Nanobody design against the S4 domain protein YaaA

Target, YaaA from Bacillota: MAKHEIKGTQAVLFTCFCGIIYLIGHRQERTLTMIKIDTEFITLGQLLKMTDWISSGGEAKLAVKELKITVNGEKEDRRGRKLYPGDQISIEDKRYTIER

Starting nanobody: QVQLVESGGGLVQAGDSLRLSCAASGLTSSRYDMGWFRQAPGREREFVASIRSPSGRTYGTDSVKGRFAISRDNAKNTMYLQMNSLKPEDTAVYYCAADLESDDDGAYKYWGQGTQVTVSS

Predicted complex (target, then binder):
């Protein structure tokens, strides 16, 4: 949450740090989202739908090509990529792990 | 043409070990998932374990973790399932399967004919 009130000498420091605060305020979340599945695995397309990156399965084919996606550090652009419990997925700067 | 052929099944006693082999020929991709499935009489086919190429990452279903180990010999194009501490509930026909990523739907499209494993108490 950005702070906009500035005072005196600290206003100069806050102005310099406002650039830093602005950058901090735009830093992406570092939270890891746990995705619970009832099956032995799901596909990357299923994950995209479960996490609301897409609204329907029909969008998955294009979405996997346009989004920056890695699975366990490996770049992935295939909606059928299988994701097993313990796998770690990054979609853009959001991180997920699969739990059964 | 892609062919998967299982071998190594048989009749054993509870507590014994077996190693299943899946000989693969005609593989057309360097990126793929291979796995073992099993089907006991009257039950649906169920997933057992998988290995991803080229990373070598594996996963095994909870009922076999710590007892079964999946591996692959790239020189022989052969996948193995080392089955230790076998239990009567492991009795099933075991199938090897492959997703060679020729499309993007995630299906295991290639299957062997299966090998019977019977574990008596």
């Amino acid at each position: 949450m950005a702070k906009h009130e500035i005072k005196g000498t600290q206003a100069v420091l806050f102005t310099c740090f406002c650039g830093i605060i602005y950058l901090i305020g735009h830093r992406q979340e570092r939270t890891l989202t746990m995705i619970k599945i009832d099956t032995e695995f799901i596909t990357l397309g299923q994950l995209l739908k479960m996490t609301d990156w897409i609204s329907s399965g029909g969008e998955a084919k294009l979405a996997v090509k346009e989004l920056k996606i890695t699975v366990n550090g490996e770049k992935e652009d295939r909606r059928g990529r299988k994701l097993y419990p313990g796998d770690q997925i990054s979609i853009e700067d959001k991180r997920y792990t699969i739990e059964r | 043409q892609v062919q998967l052929v299982e071998s190594g099944g048989g009749l054993v006693q509870a507590g014994d070990s077996l190693r299943l082999s899946c000989a693969a020929s005609g593989l057309t991709s360097s990126r793929y998932d291979m796995g073992w499935f099993r089907q006991a009489p009257g039950r649906e086919r169920e997933f057992v374990a998988s290995i991803r190429s080229p990373s070598g990452r594996t996963y095994g279903t909870d009922s076999v973790k710590g007892r079964f180990a999946i591996s692959r010999d790239n020189a022989k194009n052969t996948m193995y399932l080392q089955m230790n501490s076998l239990k009567p509930e492991d009795t099933a026909v075991y199938y090897c399967a492959a997703d060679l990523e020729s499309d993007d739907d995630g299906a295991y499209k290639y299957w062997g004919q299966g090998t019977q494993v019977t574990v008596s108490s």

The site consists mostly of loops and includes target Glu40, Phe41 and much of the stretch from Asn72 to Asp87. Within that stretch, acidic Glu76 and Asp77 precede a basic cluster of Arg78, Arg79, Arg81 and Lys82, followed by Tyr84.

All structures and outcomes here are computed, not measured. Each variant is compared with the parent sequence, the best design so far. Replacements are always in the binder, which is numbered sequentially rather than by an antibody scheme.

1. What does D99A in CDR3 do? Prediction: affinity falls sharply. Binder Asp99 forms salt bridges with target Arg78 and Lys82, which alanine cannot make, and the variant has no reliable pose. The carboxylate probably helps anchor the loop against the basic cluster.

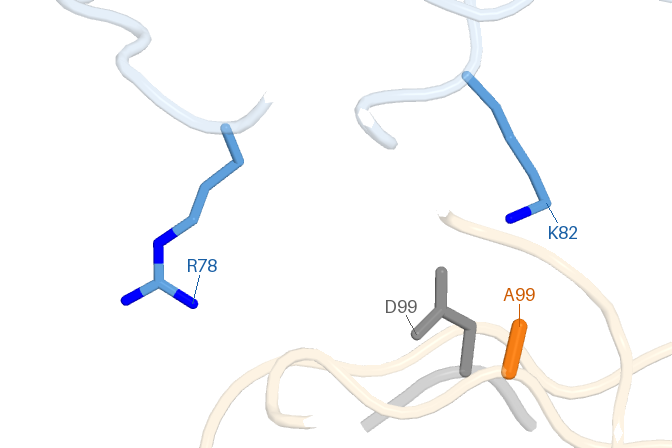
D99A beside target Arg78 and Lys82, with the old side chain gray, the new one orange and target residues blue. Here and below, any dashes link polar atoms that lie close in one sampled model; the description keeps to bonds found in a majority of the models.

2. How does S50W in CDR2 fare with E101Q, G106W and A107Y in CDR3? Prediction: the variant ranks far worse. In the parent, Ser50 hydrogen-bonds to target Tyr84, Glu101 pairs with target Arg78, and Gly106 and Ala107 lie by target Lys82. No convincing complex emerges. Three new aromatic side chains may crowd the interface, but no single replacement can be blamed.

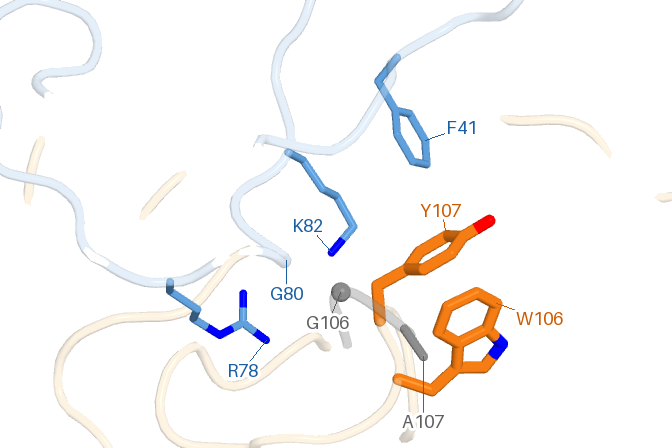
A107Y and G106W laid onto the parent pose, with target Phe41, Arg78, Gly80 and Lys82.

3. What follows from Y108F in CDR3? Prediction: affinity rises. Removing the hydroxyl costs a hydrogen bond to target Tyr84, but the ring stays against target Lys82 and now meets target Phe41. A nonpolar ring seems to suit this patch. The variant becomes the parent sequence.

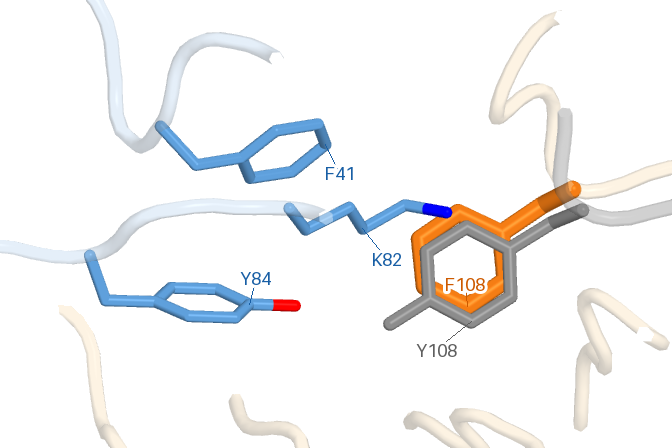
Y108F with target Phe41, Lys82 and Tyr84.

4. What is the effect of A107P in CDR3? Prediction: it is strongly damaging. Alanine only grazes target Lys82, whereas the proline backbone hydrogen-bonds to it. Binder Arg52 gains a salt bridge with target Glu74, while binder Asp104 loses its backbone bond to target Gly80. Proline may reshape the loop, but these contacts do not explain so large a drop.

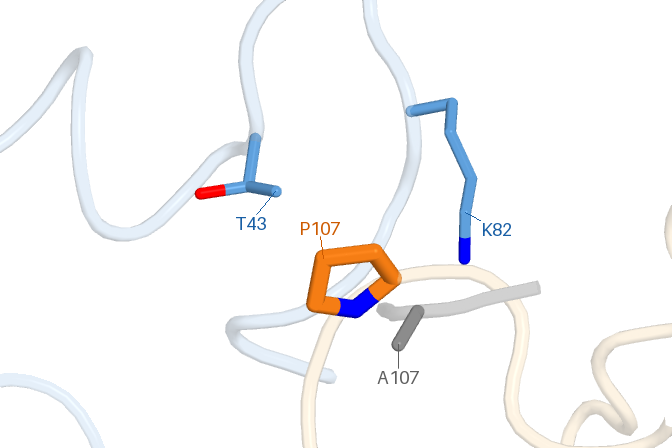
A107P with target Thr43 and Lys82.

5. What about S50R, R52N and Y59R in CDR2, plus D104R in CDR3? Prediction: affinity falls steeply. The binder shifts, and Arg50 and Arg59 lack their predecessors' contacts with target Tyr84. Asn52 rests on target Glu74. Arg50 and Arg104 pair with target Asp87 and Asp77, respectively, but also approach target Arg81 and Arg78. Added positive charge probably fits this basic surface poorly.

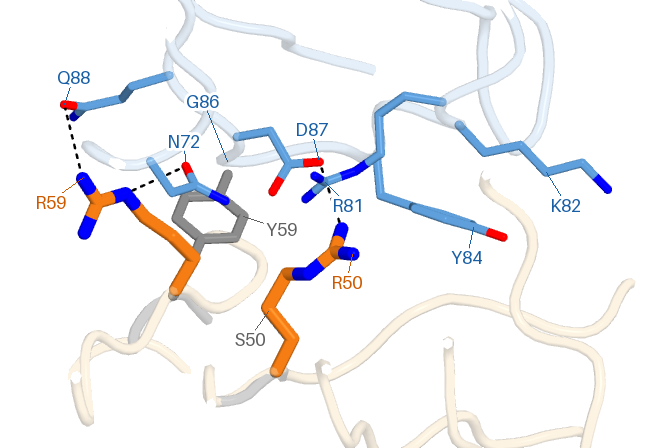
Y59R and S50R, with the old binder laid onto the new pose, near target Asn72, Arg81, Tyr84, Asp87 and Gln88.

6. How do R57S and Y59H in CDR2 combine with D99L and D104N in CDR3? Prediction: the set ranks far worse, without a dependable pose. It removes the charges that pair binder Arg57 with target Asp87, Asp99 with target Arg78 and Lys82, and Asp104 with target Arg79. It also changes the ring lying on target Tyr84. Any of these could contribute.

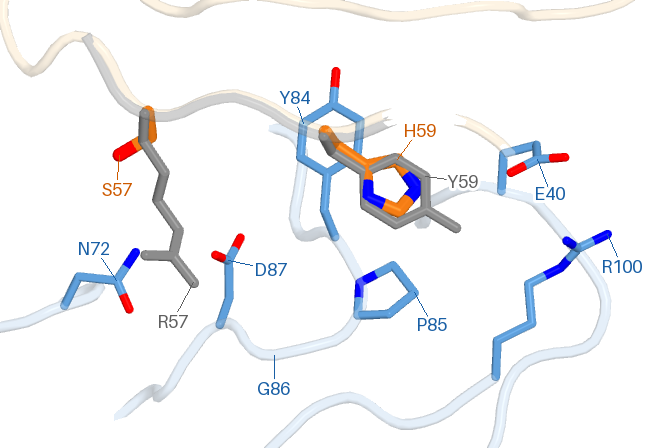
Y59H and R57S laid onto the parent pose, near target Glu40, Tyr84, Pro85 and Asp87.

7. What happens with R31Y in CDR1, alongside S50W, D99E and E101W? Prediction: the combination is severely damaging, and its placement is uncertain. Tyrosine cannot reproduce the salt bridge from binder Arg31 to target Glu76, and tryptophans replace smaller residues facing target Tyr84 and Arg78. Glu99 keeps its charge with a longer reach, but its own effect cannot be separated.

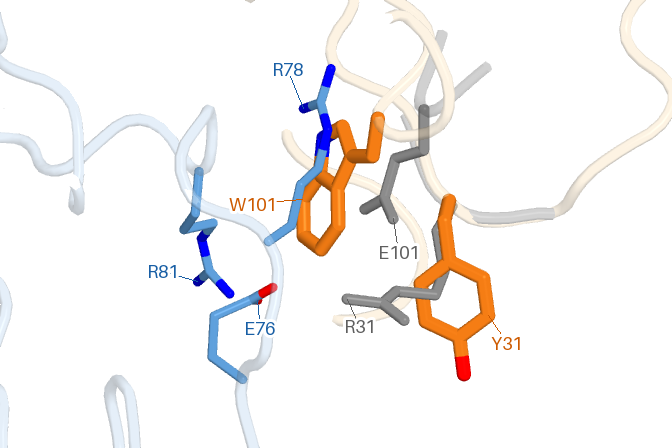
R31Y and E101W laid onto the parent pose, with target Glu76, Arg78 and Arg81.

8. What does S50L do alone? Prediction: affinity drops sharply. Binder Ser50 both touches target Tyr84 and hydrogen-bonds to it, while the leucine variant finds no credible pose. Leucine is larger and has no hydroxyl, so crowding, the missing bond or both may be responsible.

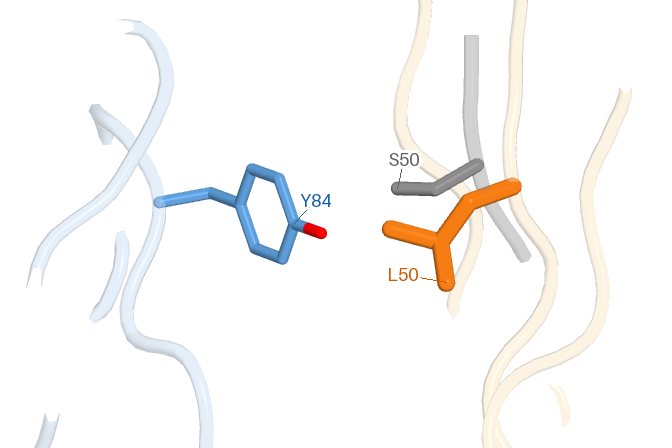
S50L beside target Tyr84.

9. How does R52Y in CDR2 compare? Prediction: it is advantageous. Binder Arg52 pairs with target Glu76 but lies against the like charge of target Arg81. Tyrosine keeps the Arg81 packing, presumably without the repulsion, and hydrogen-bonds to target Arg78. Binder Arg31 gains contacts with target Asp77 and Arg78, while binder Asp99, Glu101 and Asp103 lose theirs with Arg78. This is the new parent sequence.

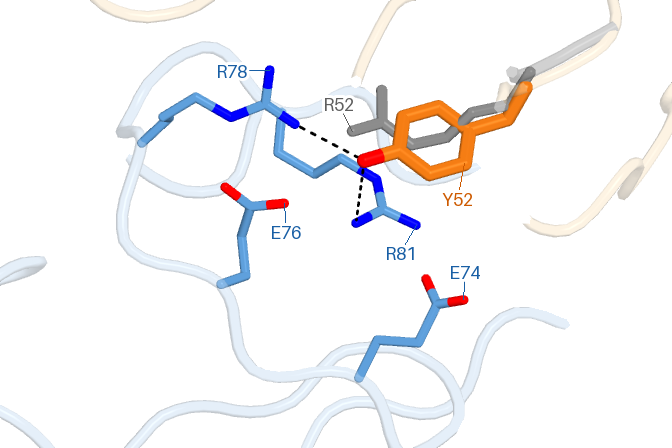
R52Y with target Glu74, Glu76, Arg78 and Arg81.

10. Where does Y59L in CDR2 lead? Prediction: it ranks far worse, with no trustworthy pose. Binder Tyr59 hydrogen-bonds to target Glu40 and lies against Glu40, Tyr84 and Pro85. Leucine is hydrophobic but offers neither the flat ring nor the hydroxyl that appear to suit this spot.

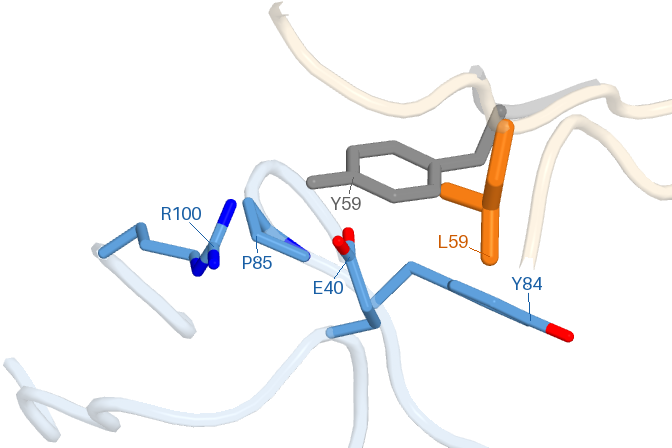
Y59L laid onto the parent pose, with target Glu40, Tyr84, Pro85 and Arg100.

11. What comes of D33E in CDR1 with S53I, S102R and F108Y? Prediction: affinity falls. Glu33 keeps the salt bridge to target Lys82 and reaches target Tyr84, while residue 53 makes no lasting contact either way. Arg102 gives up serine's hold on target Arg78 and Gly80, and Tyr108 lacks the contact with target Phe41. These losses may outweigh the gains.

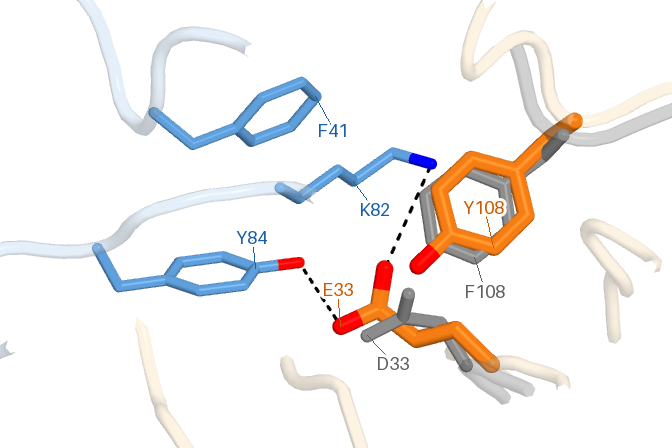
D33E and F108Y with target Phe41, Lys82 and Tyr84.

12. How does S53I fare with E101S, S102D and A107P? Prediction: the variant ranks better. Ser101, unlike the parent's glutamate, settles against target Arg78 and hydrogen-bonds to the target Gly80 backbone, taking over the role of Ser102. Asp102 and Ile53 make no persistent contact. Pro107, damaging alone in an earlier parent, only brushes target Lys82. The loop may fit better as a whole, though no replacement is isolated. All four enter the parent sequence.

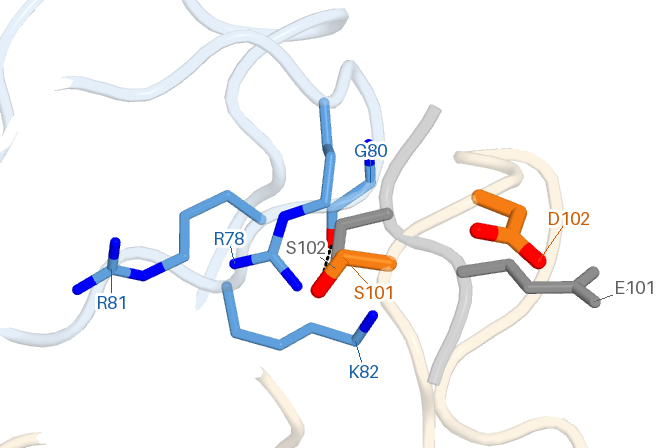
E101S and S102D, with the old binder laid onto the new pose, near target Arg78, Gly80, Arg81 and Lys82.

13. What does Y32K in CDR1 change? Prediction: it is tolerated, ranking about the same. Tyrosine only skims target Arg78 and lysine makes no sustained contact, so the position seems peripheral. Binder Ser101 trades one hydrogen bond to target Gly80 for packing on target Arg81. The parent sequence is kept.

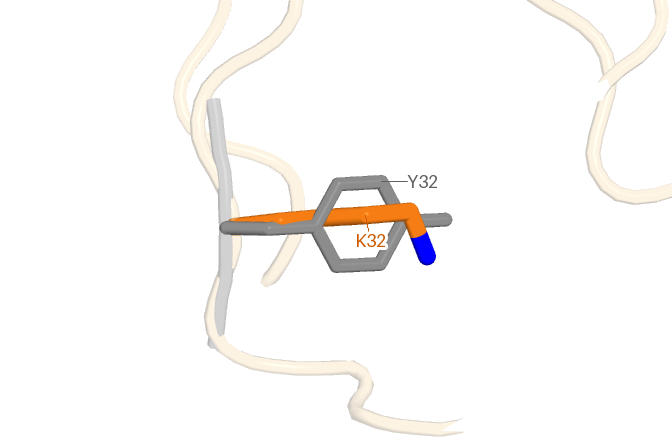
Y32K, with no target residue close enough to be drawn.

14. What about R31W and D33L in CDR1, with P107Y and F108L in CDR3? Prediction: affinity falls greatly, and no clear binding mode appears. Tryptophan cannot replace the salt bridges from binder Arg31 to target Glu76 and Asp77. The other three replacements all border target Lys82, removing an acid, adding bulk and taking away the ring on target Phe41. Their separate effects are unknown.

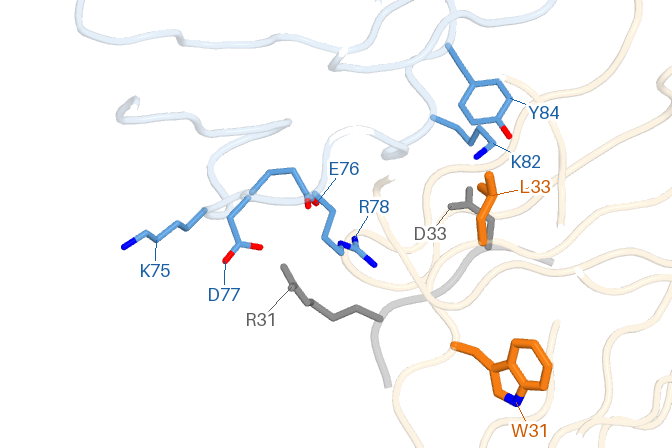
R31W and D33L laid onto the parent pose, near target Glu76, Asp77, Arg78, Lys82 and Tyr84.

15. How do D33E, Y52R, D102S and P107V act together? Prediction: they are strongly damaging. Glu33 bonds with target Lys82 and Tyr84, while Ser102 and Val107 make only glancing contacts. Arg52 loses tyrosine's hydrogen bond to target Arg78 and again puts positive charge beside target Arg81. Variant 9 suggests that this contributes, though binder Phe47, Ser50 and Arg57 also lose contacts.

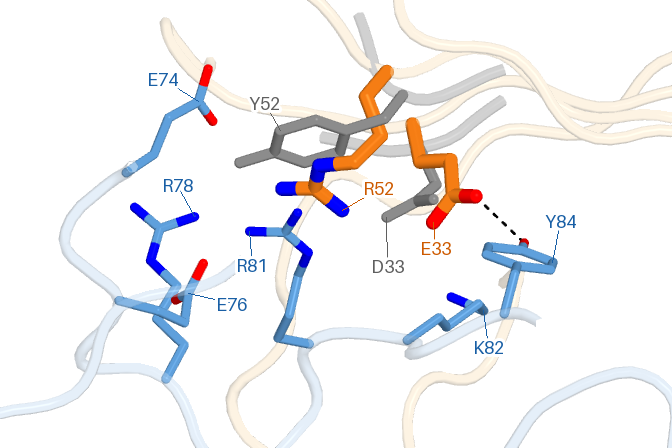
Y52R and D33E near target Glu76, Arg78, Arg81, Lys82 and Tyr84.

16. What results from S50I, Y59L, D99G and G106F? Prediction: the variant ranks far worse and cannot be placed reliably. It removes the hydroxyls that bond to target Tyr84 and Glu40 and an acid paired with target Lys82, and adds a ring where glycine grazes that lysine. The result agrees with the single replacements at 50, 59 and 99, but says little about Phe106.

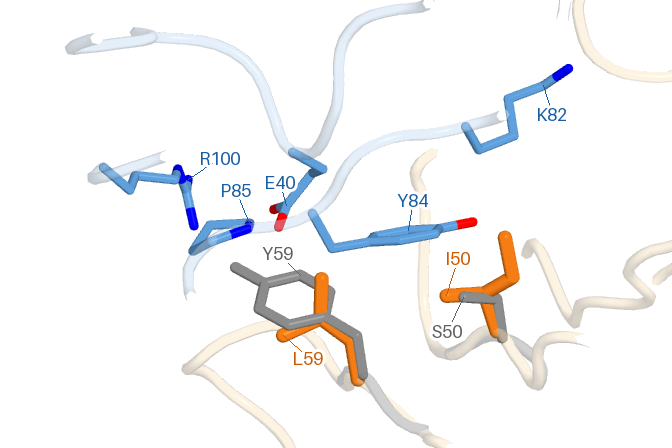
Y59L and S50I laid onto the parent pose, near target Glu40, Lys82, Tyr84 and Pro85.

17. What does Y59R do alone? Prediction: affinity falls sharply, with no well-defined pose. Arginine could in principle pair with target Glu40, but it lacks the tyrosine ring that rests on target Tyr84 and Pro85. As with leucine, shape probably matters here.

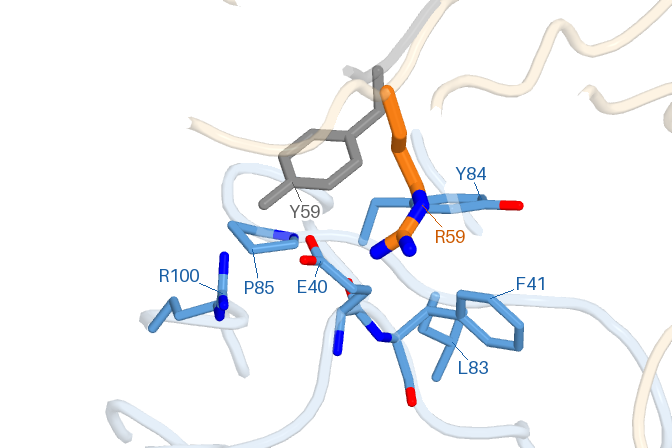
Y59R laid onto the parent pose, near target Glu40, Phe41, Tyr84, Pro85 and Arg100.

The best design is variant 12, which carries R52Y, S53I, E101S, S102D, A107P and Y108F. It ranks far better than the start, and its interface is predicted with confidence.

Final sequence: QVQLVESGGGLVQAGDSLRLSCAASGLTSSRYDMGWFRQAPGREREFVASIYIPSGRTYGTDSVKGRFAISRDNAKNTMYLQMNSLKPEDTAVYYCAADLSDDDDGPFKYWGQGTQVTVSS

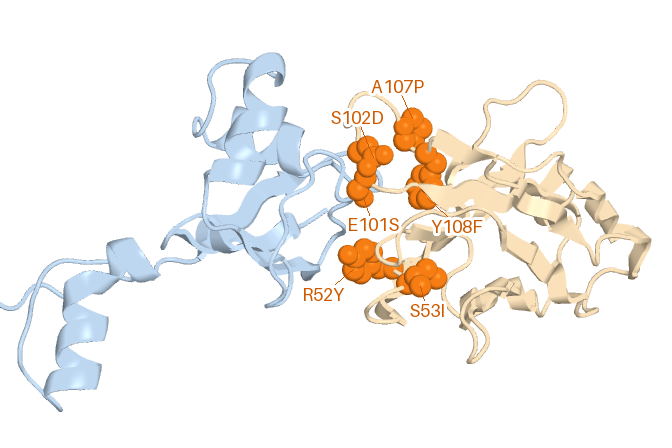
The final complex, with the target pale blue, the binder pale orange and side chains that differ from the start as orange spheres.

The predictions favor a binder that surrounds target Tyr84 with a small, polar Ser50 and aromatic Phe47 and Tyr59, with Tyr59 and Thr61 hydrogen-bonding to target Glu40. They prefer phenylalanine at 108, against target Phe41 and Lys82, and uncharged tyrosine at 52, against target Arg81. Aspartate at 99, paired with target Lys82, is favored over alanine.

Less directly tested features of the modelled interface are binder Asp104 on target Arg79, Ser101 on target Gly80, and Arg31 and Arg57 on the acids flanking the basic cluster. The predictions argue against bulk at 50, losing the tyrosine at 59 or the acid at 99, and placing positive charge beside target Arg81.